Minibinder design against UPF0102 protein BN724_02153

Target, from Eubacteriales: MHETNKRVVGAKAEQLIRDYLSANDYEILEMNYRCKQGEVDIIAKHGKYYVFIEVKYRSSTKYGLPEEAVGIAKQRRISKAALYYLYSHNLPDTTPVRFDVAAILVDTVHYIKDAFSYVC

Starting binder, 90 residues: MSELEERLRELARRLFENVPGKKVVSVELKKQPRGFDGEWSISHIKVRTDDGNAVTFFLYLKASEAELDEDKVVEIAEKKLKAMAAVFAQ

A model of the two together, with the target as the first chain:
């Protein structure tokens, strides 16, 4: 299994986030989306929004920057991938977009809507 | 950056700030440096409301459209911005 500290790290973590998103009326469109410009862990639809989600795994007892762990360079890569996704799927200008973070803390998803803005 | 970008920013601000039932606190519009290797003129628009929510839209113009005279470009963009504001209003 390919794994990084900043990605969904296993089948159990993936199932937790899938269950959370389903329970909150998100429709998962893509998992582990990659393109020339960047990457996004999850692309989902939530109401009218196309939501680009960064997943972070936390080992619960450590202090850290929970919601702020997505650095500017990562935000930029997610932003570029989001733009390319919208373009390559011919989604119209009227498509509302949001960037979220799902922090998995042991068995719990701590979900932050609108966690960061588009970065050029 | 340009006089056109500023015109579009002001237009977006006016359209989004006047949506009934929404308390908009900021509207940002920024042009991308190079949309898909220069094939497109792309701007992103970020709208924030006083309830802490935000939404992003992307304004696309083909490079050929972006090279039209400024008034024509604004006309094309305005139709798209109005449609975005209508979605935002829902």
């Amino acid at each position: 299994m390919h794994e990084t500290n900043k990605r969904v790290v296993g089948a159990k973590a993936e199932q937790l986030i899938r269950d959370y998103l389903s329970a909150n009326d998100y429709e998962i469109l893509e998992m582990n989306y990659r393109c020339k410009q960047g990457e996004v862990d999850i692309i989902a639809k939530h109401g009218k929004y196309y939501v680009f989600i960064e997943v972070k795994y936390r080992s619960s007892t450590k202090y850290g920057l929970p919601e702020e762990a997505v650095g500017i360079a990562k935000q930029r890569r997610i932003s570029k991938a989001a733009l390319y996704y919208l373009y390559s799927h011919n989604l119209p200008d009227t498509t509302p977009v949001r960037f979220d973070v799902a922090a998995i803390l042991v068995d719990t998803v701590h979900y932050i809507k609108d966690a960061f803005s588009y970065v050029c | 950056m340009s006089e056109l970008e500023e015109r579009l920013r002001e237009l977006a601000r006016r359209l989004f700030e006047n949506v009934p039932g929404k308390k908009v606190v900021s509207v940002e519009l920024k042009k991308q440096p190079r949309g898909f290797d220069g094939e497109w003129s792309i701007s992103h628009i970020k709208v924030r409301t006083d309830d802490g929510n935000a939404v992003t839209f992307f304004l696309y113009l083909k490079a050929s459209e972006a090279e039209l005279d400024e008034d024509k470009v604004v006309e094309i963009a305005e139709k798209k911005l109005k449609a975005m504001a209508a979605v935002f209003a829902q």

The site combines a target helix bearing L83, Y84, L86 and Y87, a loop running from D93 to P96 into the strand at V97, the neighboring K48 and Y49, and a loop bearing D114, S117 and Y118. The binder lays its third strand against target V97, with a backbone hydrogen bond from its own T56. Its second strand faces the target's Y118 loop, and its third helix lies over target D93 to P96.

All structures are computed, and the effect of each edit is inferred from those predictions rather than measured. Edits always refer to binder residues. Each variant is made from, and compared with, the running best, initially the starting binder.

1. Q32E. Q32, in a binder loop, hydrogen-bonds to target Y118 and packs against it. The variant is predicted to bind more tightly and becomes the running best. E32 keeps both interactions and adds a salt bridge to target K80, while binder P33 comes to rest on target C120. Glutamate has nearly the shape of glutamine, so it probably gains a charge partner without disturbing the fit.

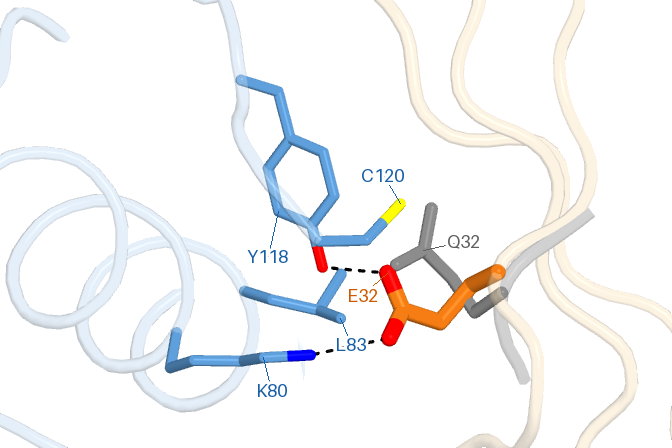
Q32E, with the old side chain in gray, the new one in orange, and target K80, L83, Y118 and C120 in blue. Each close-up shows one of several predicted models, with close polar atoms joined by dashes; the discussion ignores those that don't recur across predictions.

2. K46Q. On the second strand, K46 forms a salt bridge with target D114 and a hydrogen bond with S117. Predicted affinity decreases sharply. Q46 merely rests against S117, and both polar interactions are gone. The site appears to need the charge and reach of lysine, which the shorter, neutral amide lacks.

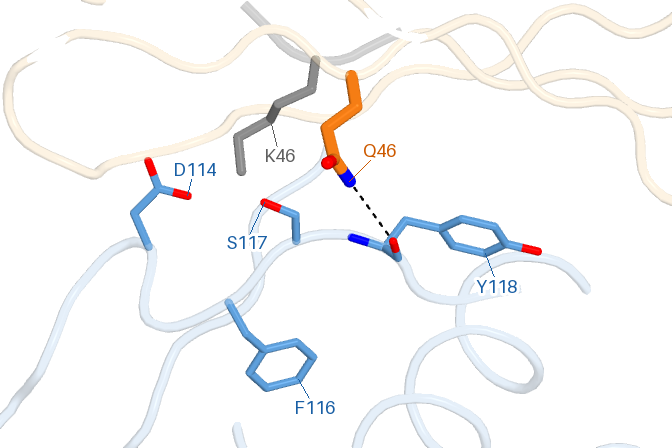
K46Q beside target D114, F116, S117 and Y118.

3. H44Q/F88H. H44, on the second strand, packs against target Y118, and F88, on the third helix, only grazes target K48. The pair is predicted to bind much more weakly, and the binder has no reliable placement. A polar, flexible glutamine may cover the tyrosine ring poorly, but the two edits cannot be separated.

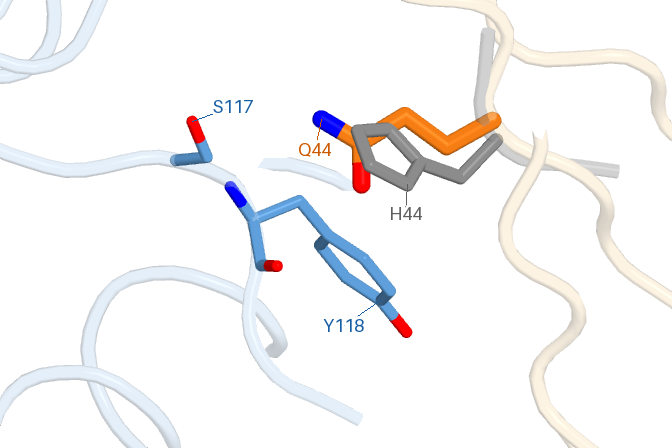
H44Q near target S117 and Y118.

4. M84F. M84 extends from the third helix onto target D93 and T94. Predicted affinity falls steeply, and the modelled complex is too uncertain to show contacts. Methionine can bend to follow the target loop, whereas a rigid ring may not fit in the same space.

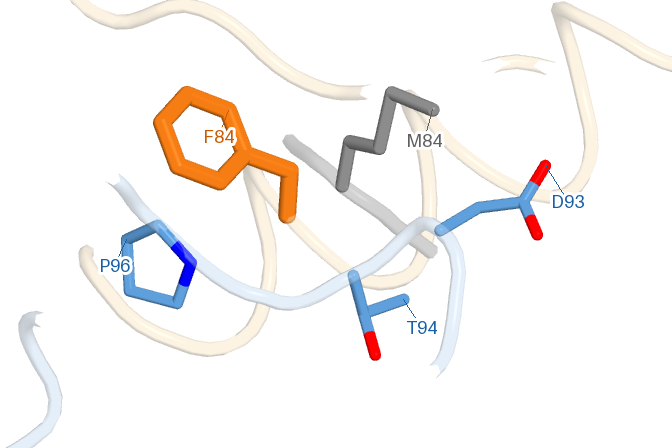
M84F overlaid on the earlier design's pose, with target D93, T94 and P96.

5. N53L/V87Y. N53, on the third strand, has no consistent target contact. V87, on the third helix, packs against target K48, T94 and P96 and has a backbone hydrogen bond with K48. This variant is predicted to bind far more weakly. L53 reaches target K113, and binder Y87 keeps K48 and P96 but leaves T94. Binder F88 and Q90 gain backbone hydrogen bonds with K48, while binder E32, P33 and W40 lose their packing on target Y118, C120 and Y87, respectively. The binder seems to shift toward one end of the site at the expense of the other.

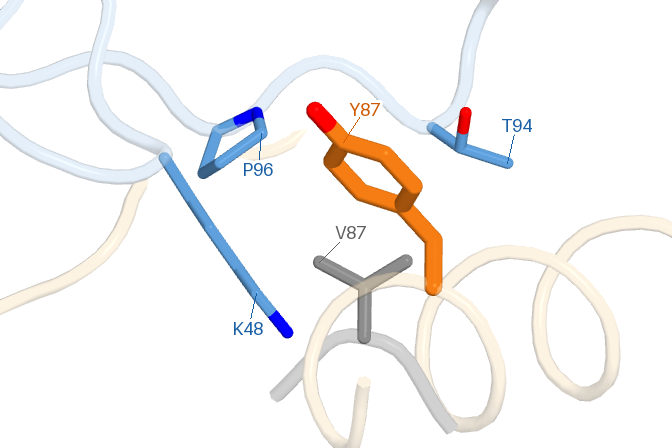
V87Y with target K48, T94 and P96.

6. V55F. On the third strand, V55 sits against target Y49 and P96. The result is a large decrease in predicted affinity. F55 touches Y49 but not P96, and binder K80 no longer packs on target D93, although binder Q90 gains a backbone hydrogen bond with target K48. The ring is probably too bulky for a position right beside the paired strands.

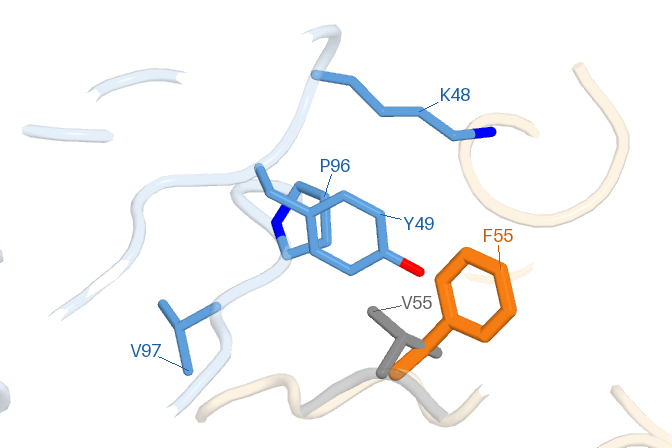
V55F among target K48, Y49, P96 and V97.

7. F88L. F88 lies at the rim, barely reaching target K48. Predicted affinity is essentially unchanged, and the running best stays. L88 makes the same marginal contact, and binder E32 loses its packing on target Y118. The aromatic ring at 88 seems to contribute little that leucine cannot.

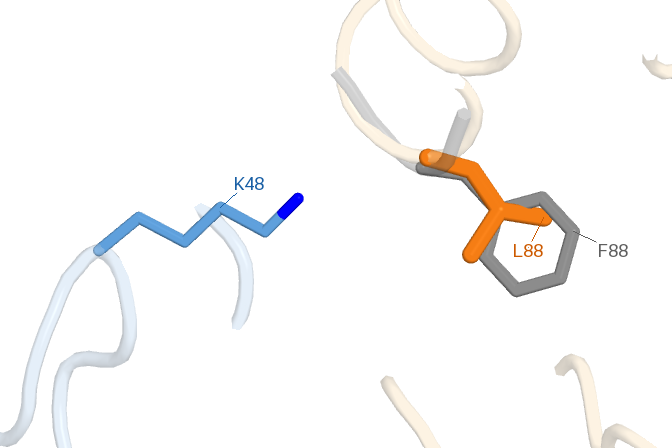
F88L next to target K48.

8. F36M/Q90H. The loop residue F36 covers L83, Y84 and Y87 on the target helix, while Q90, at the binder's end, brushes target K48. Together the edits are predicted to weaken binding greatly. M36 only skims L83. H90 gains a backbone hydrogen bond with K48, and binder E32 touches target C120. Uncovering the helix's hydrophobic face is the likelier cost, although neither edit is tested alone.

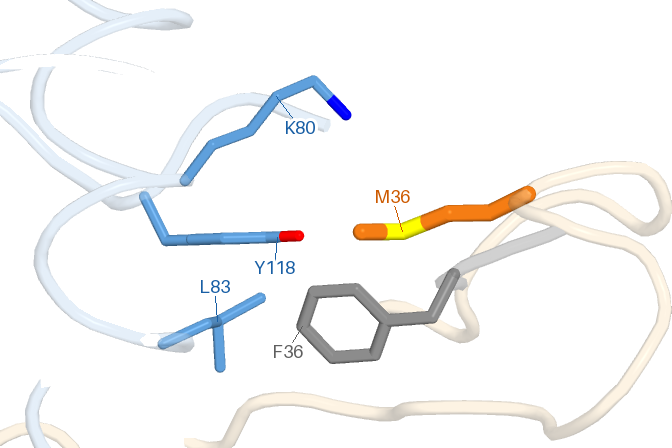
F36M with target K80, L83 and Y118, the old binder overlaid on the new pose.

9. F57L. F57, on the third strand, lies across target T94, T95 and P96. The variant is predicted to bind much more weakly, with no dependable docked arrangement. Leucine is still hydrophobic, so the loss suggests that this stretch of loop needs the broad, flat face of a ring.

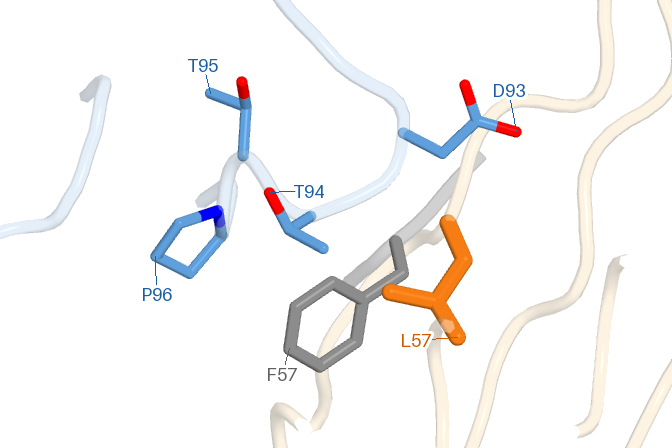
F57L overlaid on the earlier design's pose, with target D93, T94, T95 and P96.

10. F57L/Y60F. F57 covers target T94 to P96. Y60, farther along the strand, packs on target L83 and D93 and has a backbone hydrogen bond with D93. Predicted affinity drops by a wide margin. L57 scarcely reaches D93 and T94, and F60 retains only L83. Binder E32, P33 and V87 also lose packing on target Y118, C120 and P96, respectively. F57L alone already causes a large predicted loss, so this says little about Y60F.

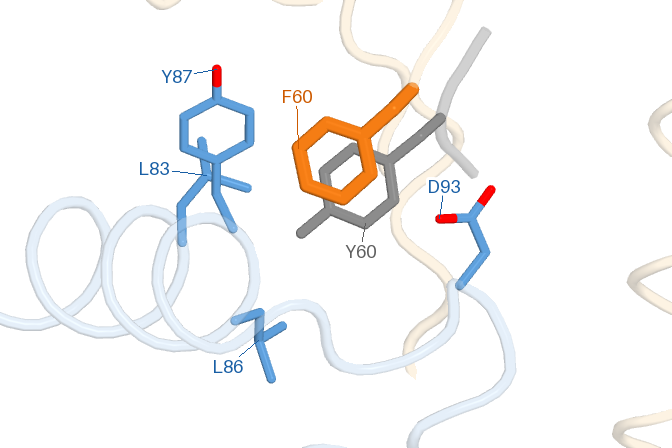
Y60F with target L83, L86, Y87 and D93.

11. V55S/V87W. V55 touches target Y49 and P96, and V87 touches target K48, T94 and P96. A much weaker interaction is predicted, and the binder's position becomes uncertain. Tryptophan may be too large for the space over P96, but this pair cannot show which edit is responsible.

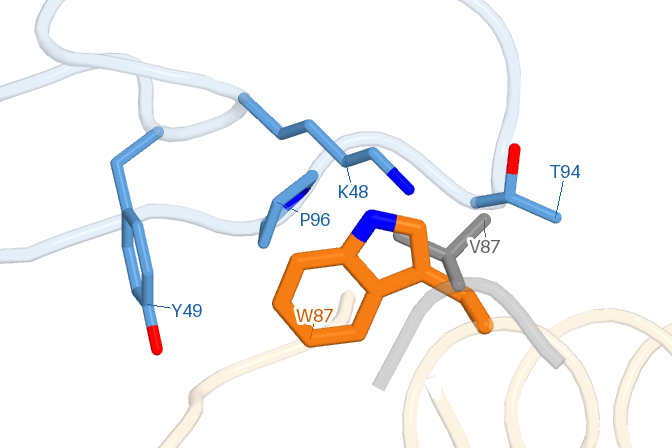
V87W near target K48, Y49, T94 and P96.

12. R48Y/M84K. In the running best, R48 on the second strand forms a salt bridge with target D114, and M84 rests on target D93 and T94. Predicted affinity decreases greatly, and no trustworthy complex emerges. Tyrosine cannot form the salt bridge, and lysine puts a charge where methionine offers nonpolar packing. Either change could account for the result.

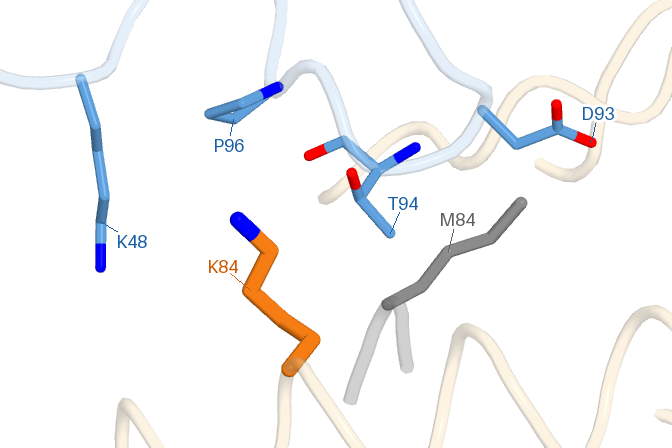
M84K overlaid on the earlier design's pose, with target K48, D93, T94 and P96.

13. E32L/F58M. E32 pairs with target K80 and hydrogen-bonds to Y118. F58, on the third strand, sits among target L83, L86, V97 and Y118. The variant is predicted to bind far more weakly and has no well-defined pose. Leucine can make neither polar interaction, and methionine may underfill the hydrophobic pocket, so the loss could come from both.

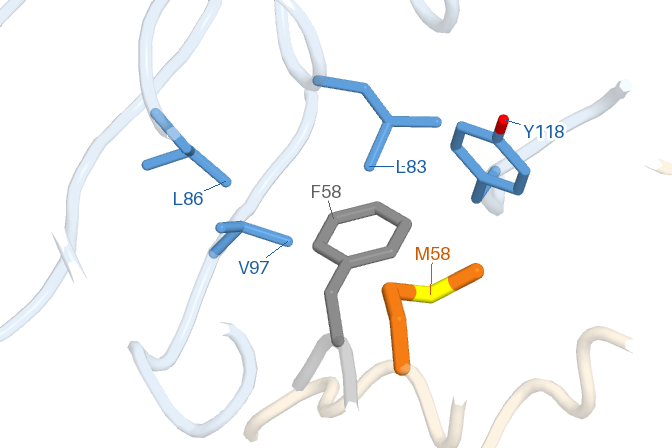
F58M among target L83, L86, V97 and Y118.

14. F58W/Y60M. F58 occupies the pocket of target L83, L86, V97 and Y118, with Y60 alongside on target L83 and D93. Again predicted affinity falls sharply. W58 keeps its neighbors and also reaches target F99, but M60 only grazes target Y87 and D93 and lacks the backbone hydrogen bond. Binder K80 loses its packing on D93, and binder K22 approaches the like-charged target K48. Gains at binder K46 and F88 do not compensate. The larger ring may displace the strand, or position 60 may need a ring of its own.

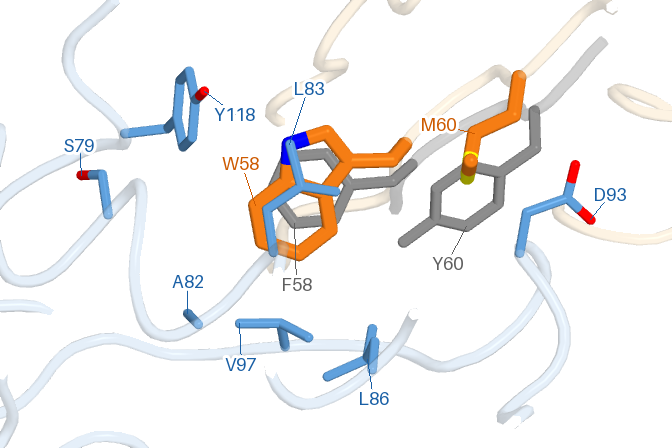
F58W/Y60M with target S79, A82, L83, L86, D93, V97 and Y118.

15. F57K/F58R. These adjacent rings cover target T94 to P96 and the pocket beside target V97. The pair is predicted to bind much more weakly, and the binder cannot be placed with confidence. Burying positive charges against these uncharged surfaces would be costly, which probably explains the loss.

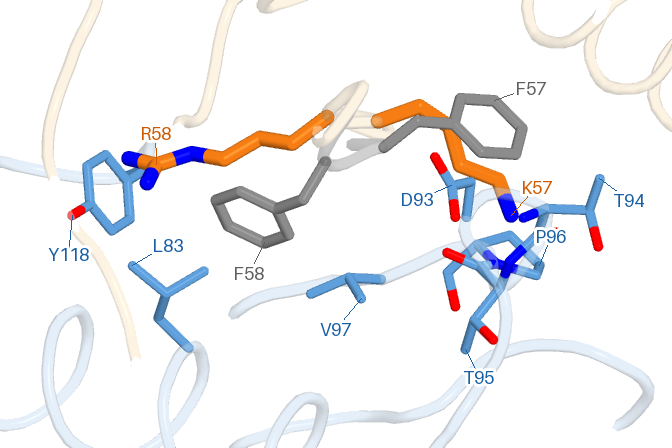
F57K/F58R overlaid on the earlier design's pose, with target L83, D93 to V97 and Y118.

16. V87Y. Valine's contacts with target K48, T94 and P96 are now changed with no second edit. Predicted affinity decreases steeply, leaving no reliable pose. In this background the larger side chain appears hard to accommodate, so V87Y could account for the loss in variant 5 without N53L.

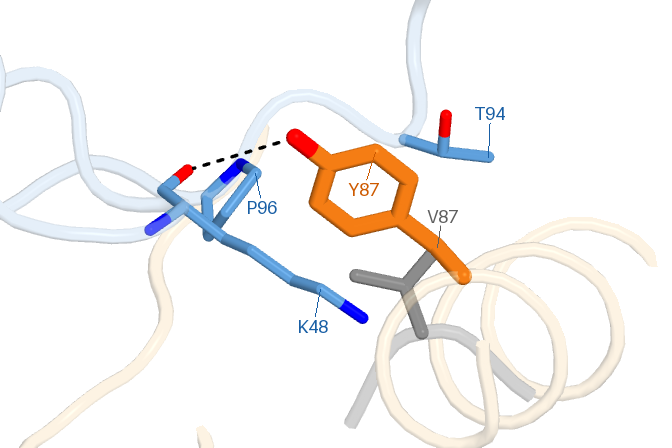
V87Y beside target K48, T94 and P96.

17. V55S/Y60F. V55 packs on target Y49 and P96, and Y60 on target L83 and D93. This variant is predicted to bind more tightly and becomes the running best. S55 gives up P96 but hydrogen-bonds to Y49 while still packing against it. F60 keeps the old contacts, including the backbone hydrogen bond, and adds target Y87. Binder F88 gains a backbone hydrogen bond with target K48, though binder K22 moves close to that like charge. A small hydroxyl plausibly suits Y49, and a plain ring the hydrophobic helix, but the credit cannot be divided. Each edit appeared earlier in a losing pair, where its partner may have been the cause.

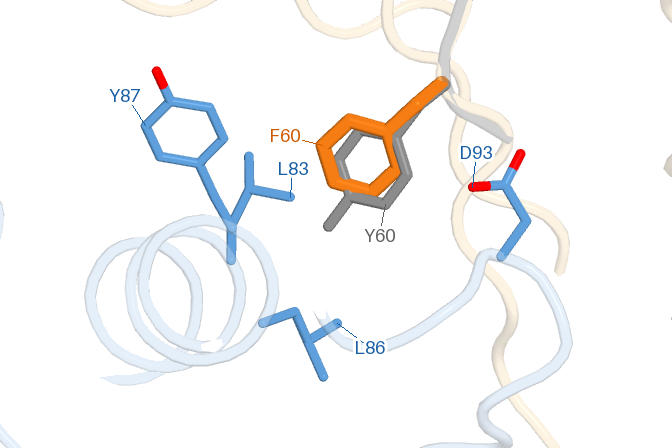
Y60F against target L83, L86, Y87 and D93.

18. E39W/M84Y. The loop residue E39 barely meets target Y87, and M84 packs on target D93. Predicted binding is far weaker, with no settled placement for the binder. The result agrees with M84F in suggesting that a ring fits poorly at 84, though E39W may contribute.

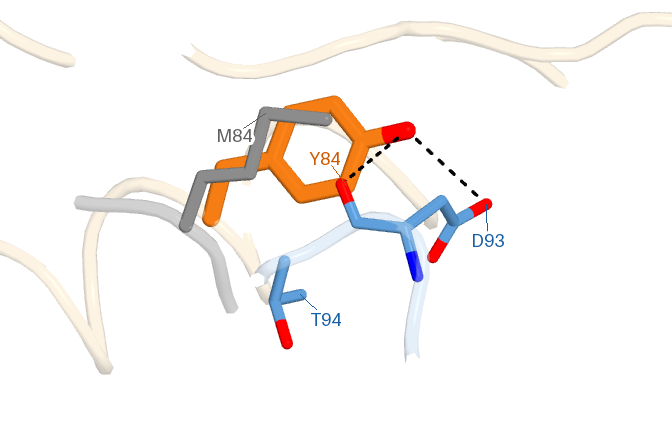
M84Y near target D93 and T94.

19. H44I/V87Y. H44 packs on target Y118, while V87 touches target T94 and P96 and has its backbone hydrogen bond with K48. Predicted affinity increases, and the variant becomes the running best. I44 stays on Y118, and binder Y87 keeps valine's contacts and adds packing on K48. Binder K30 now packs on Y118 and hydrogen-bonds to its backbone, binder E32 loses its packing there, and binder K22 is no longer close to K48. Isoleucine suits a strand and offers Y118 a nonpolar surface. Since V87Y alone was unfavorable before V55S/Y60F, the smaller S55 may make room for it, or I44 may supply the gain. The contacts do not settle this.

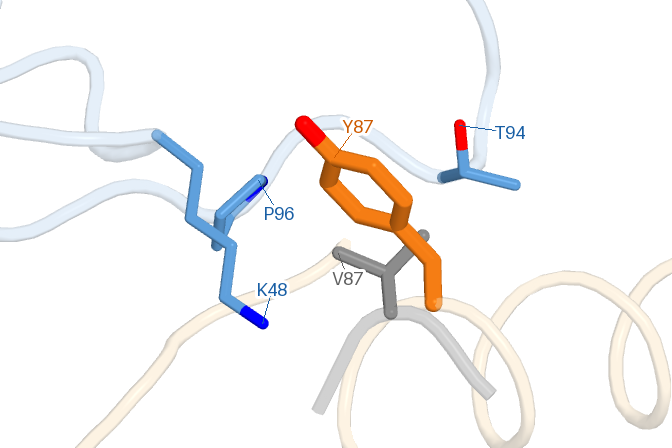
V87Y with target K48, T94 and P96.

The best design overall is variant 19, which carries Q32E/H44I/V55S/Y60F/V87Y. It is predicted to bind much more tightly than the starting binder, and its interface is modelled with confidence.

Final sequence: MSELEERLRELARRLFENVPGKKVVSVELKKEPRGFDGEWSISIIKVRTDDGNASTFFLFLKASEAELDEDKVVEIAEKKLKAMAAYFAQ

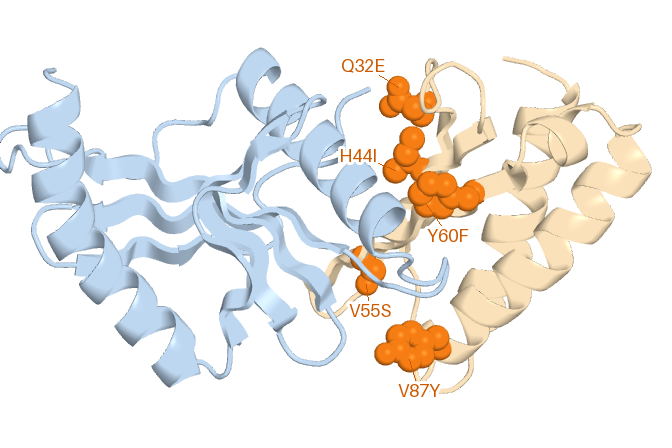
The final complex, with the target in pale blue, the binder in pale orange, and side chains that differ from the start as orange spheres.

For this target, the predictions favor a binder strand paired with target V97 and lined with aromatic rings. Binder F57 covers target T94 to P96, F58 fills the pocket of target L83, L86, V97 and Y118, and F60 joins F36 on the target helix. The evidence is most direct at 57, where even leucine is unfavorable. Positions 36, 58 and 60 were changed only in pairs.

Around that core, the predictions favor complementary charges: glutamate at binder 32 for target K80, and lysine at 46 for target D114, which binder R48 also meets. Flexible methionine suits 84, over target D93. The best design also has a small serine at 55 for target Y49 and a nonpolar isoleucine at 44 for target Y118, though neither is tested alone. Position 88 accepts leucine as well as phenylalanine.

The predictions argue against neutralizing binder K46, charging the 57/58 pair, or placing a bulky ring at 55 or 84. Tyrosine at binder 87 depends on context: it is favored here only in the design that also carries I44, S55 and F60.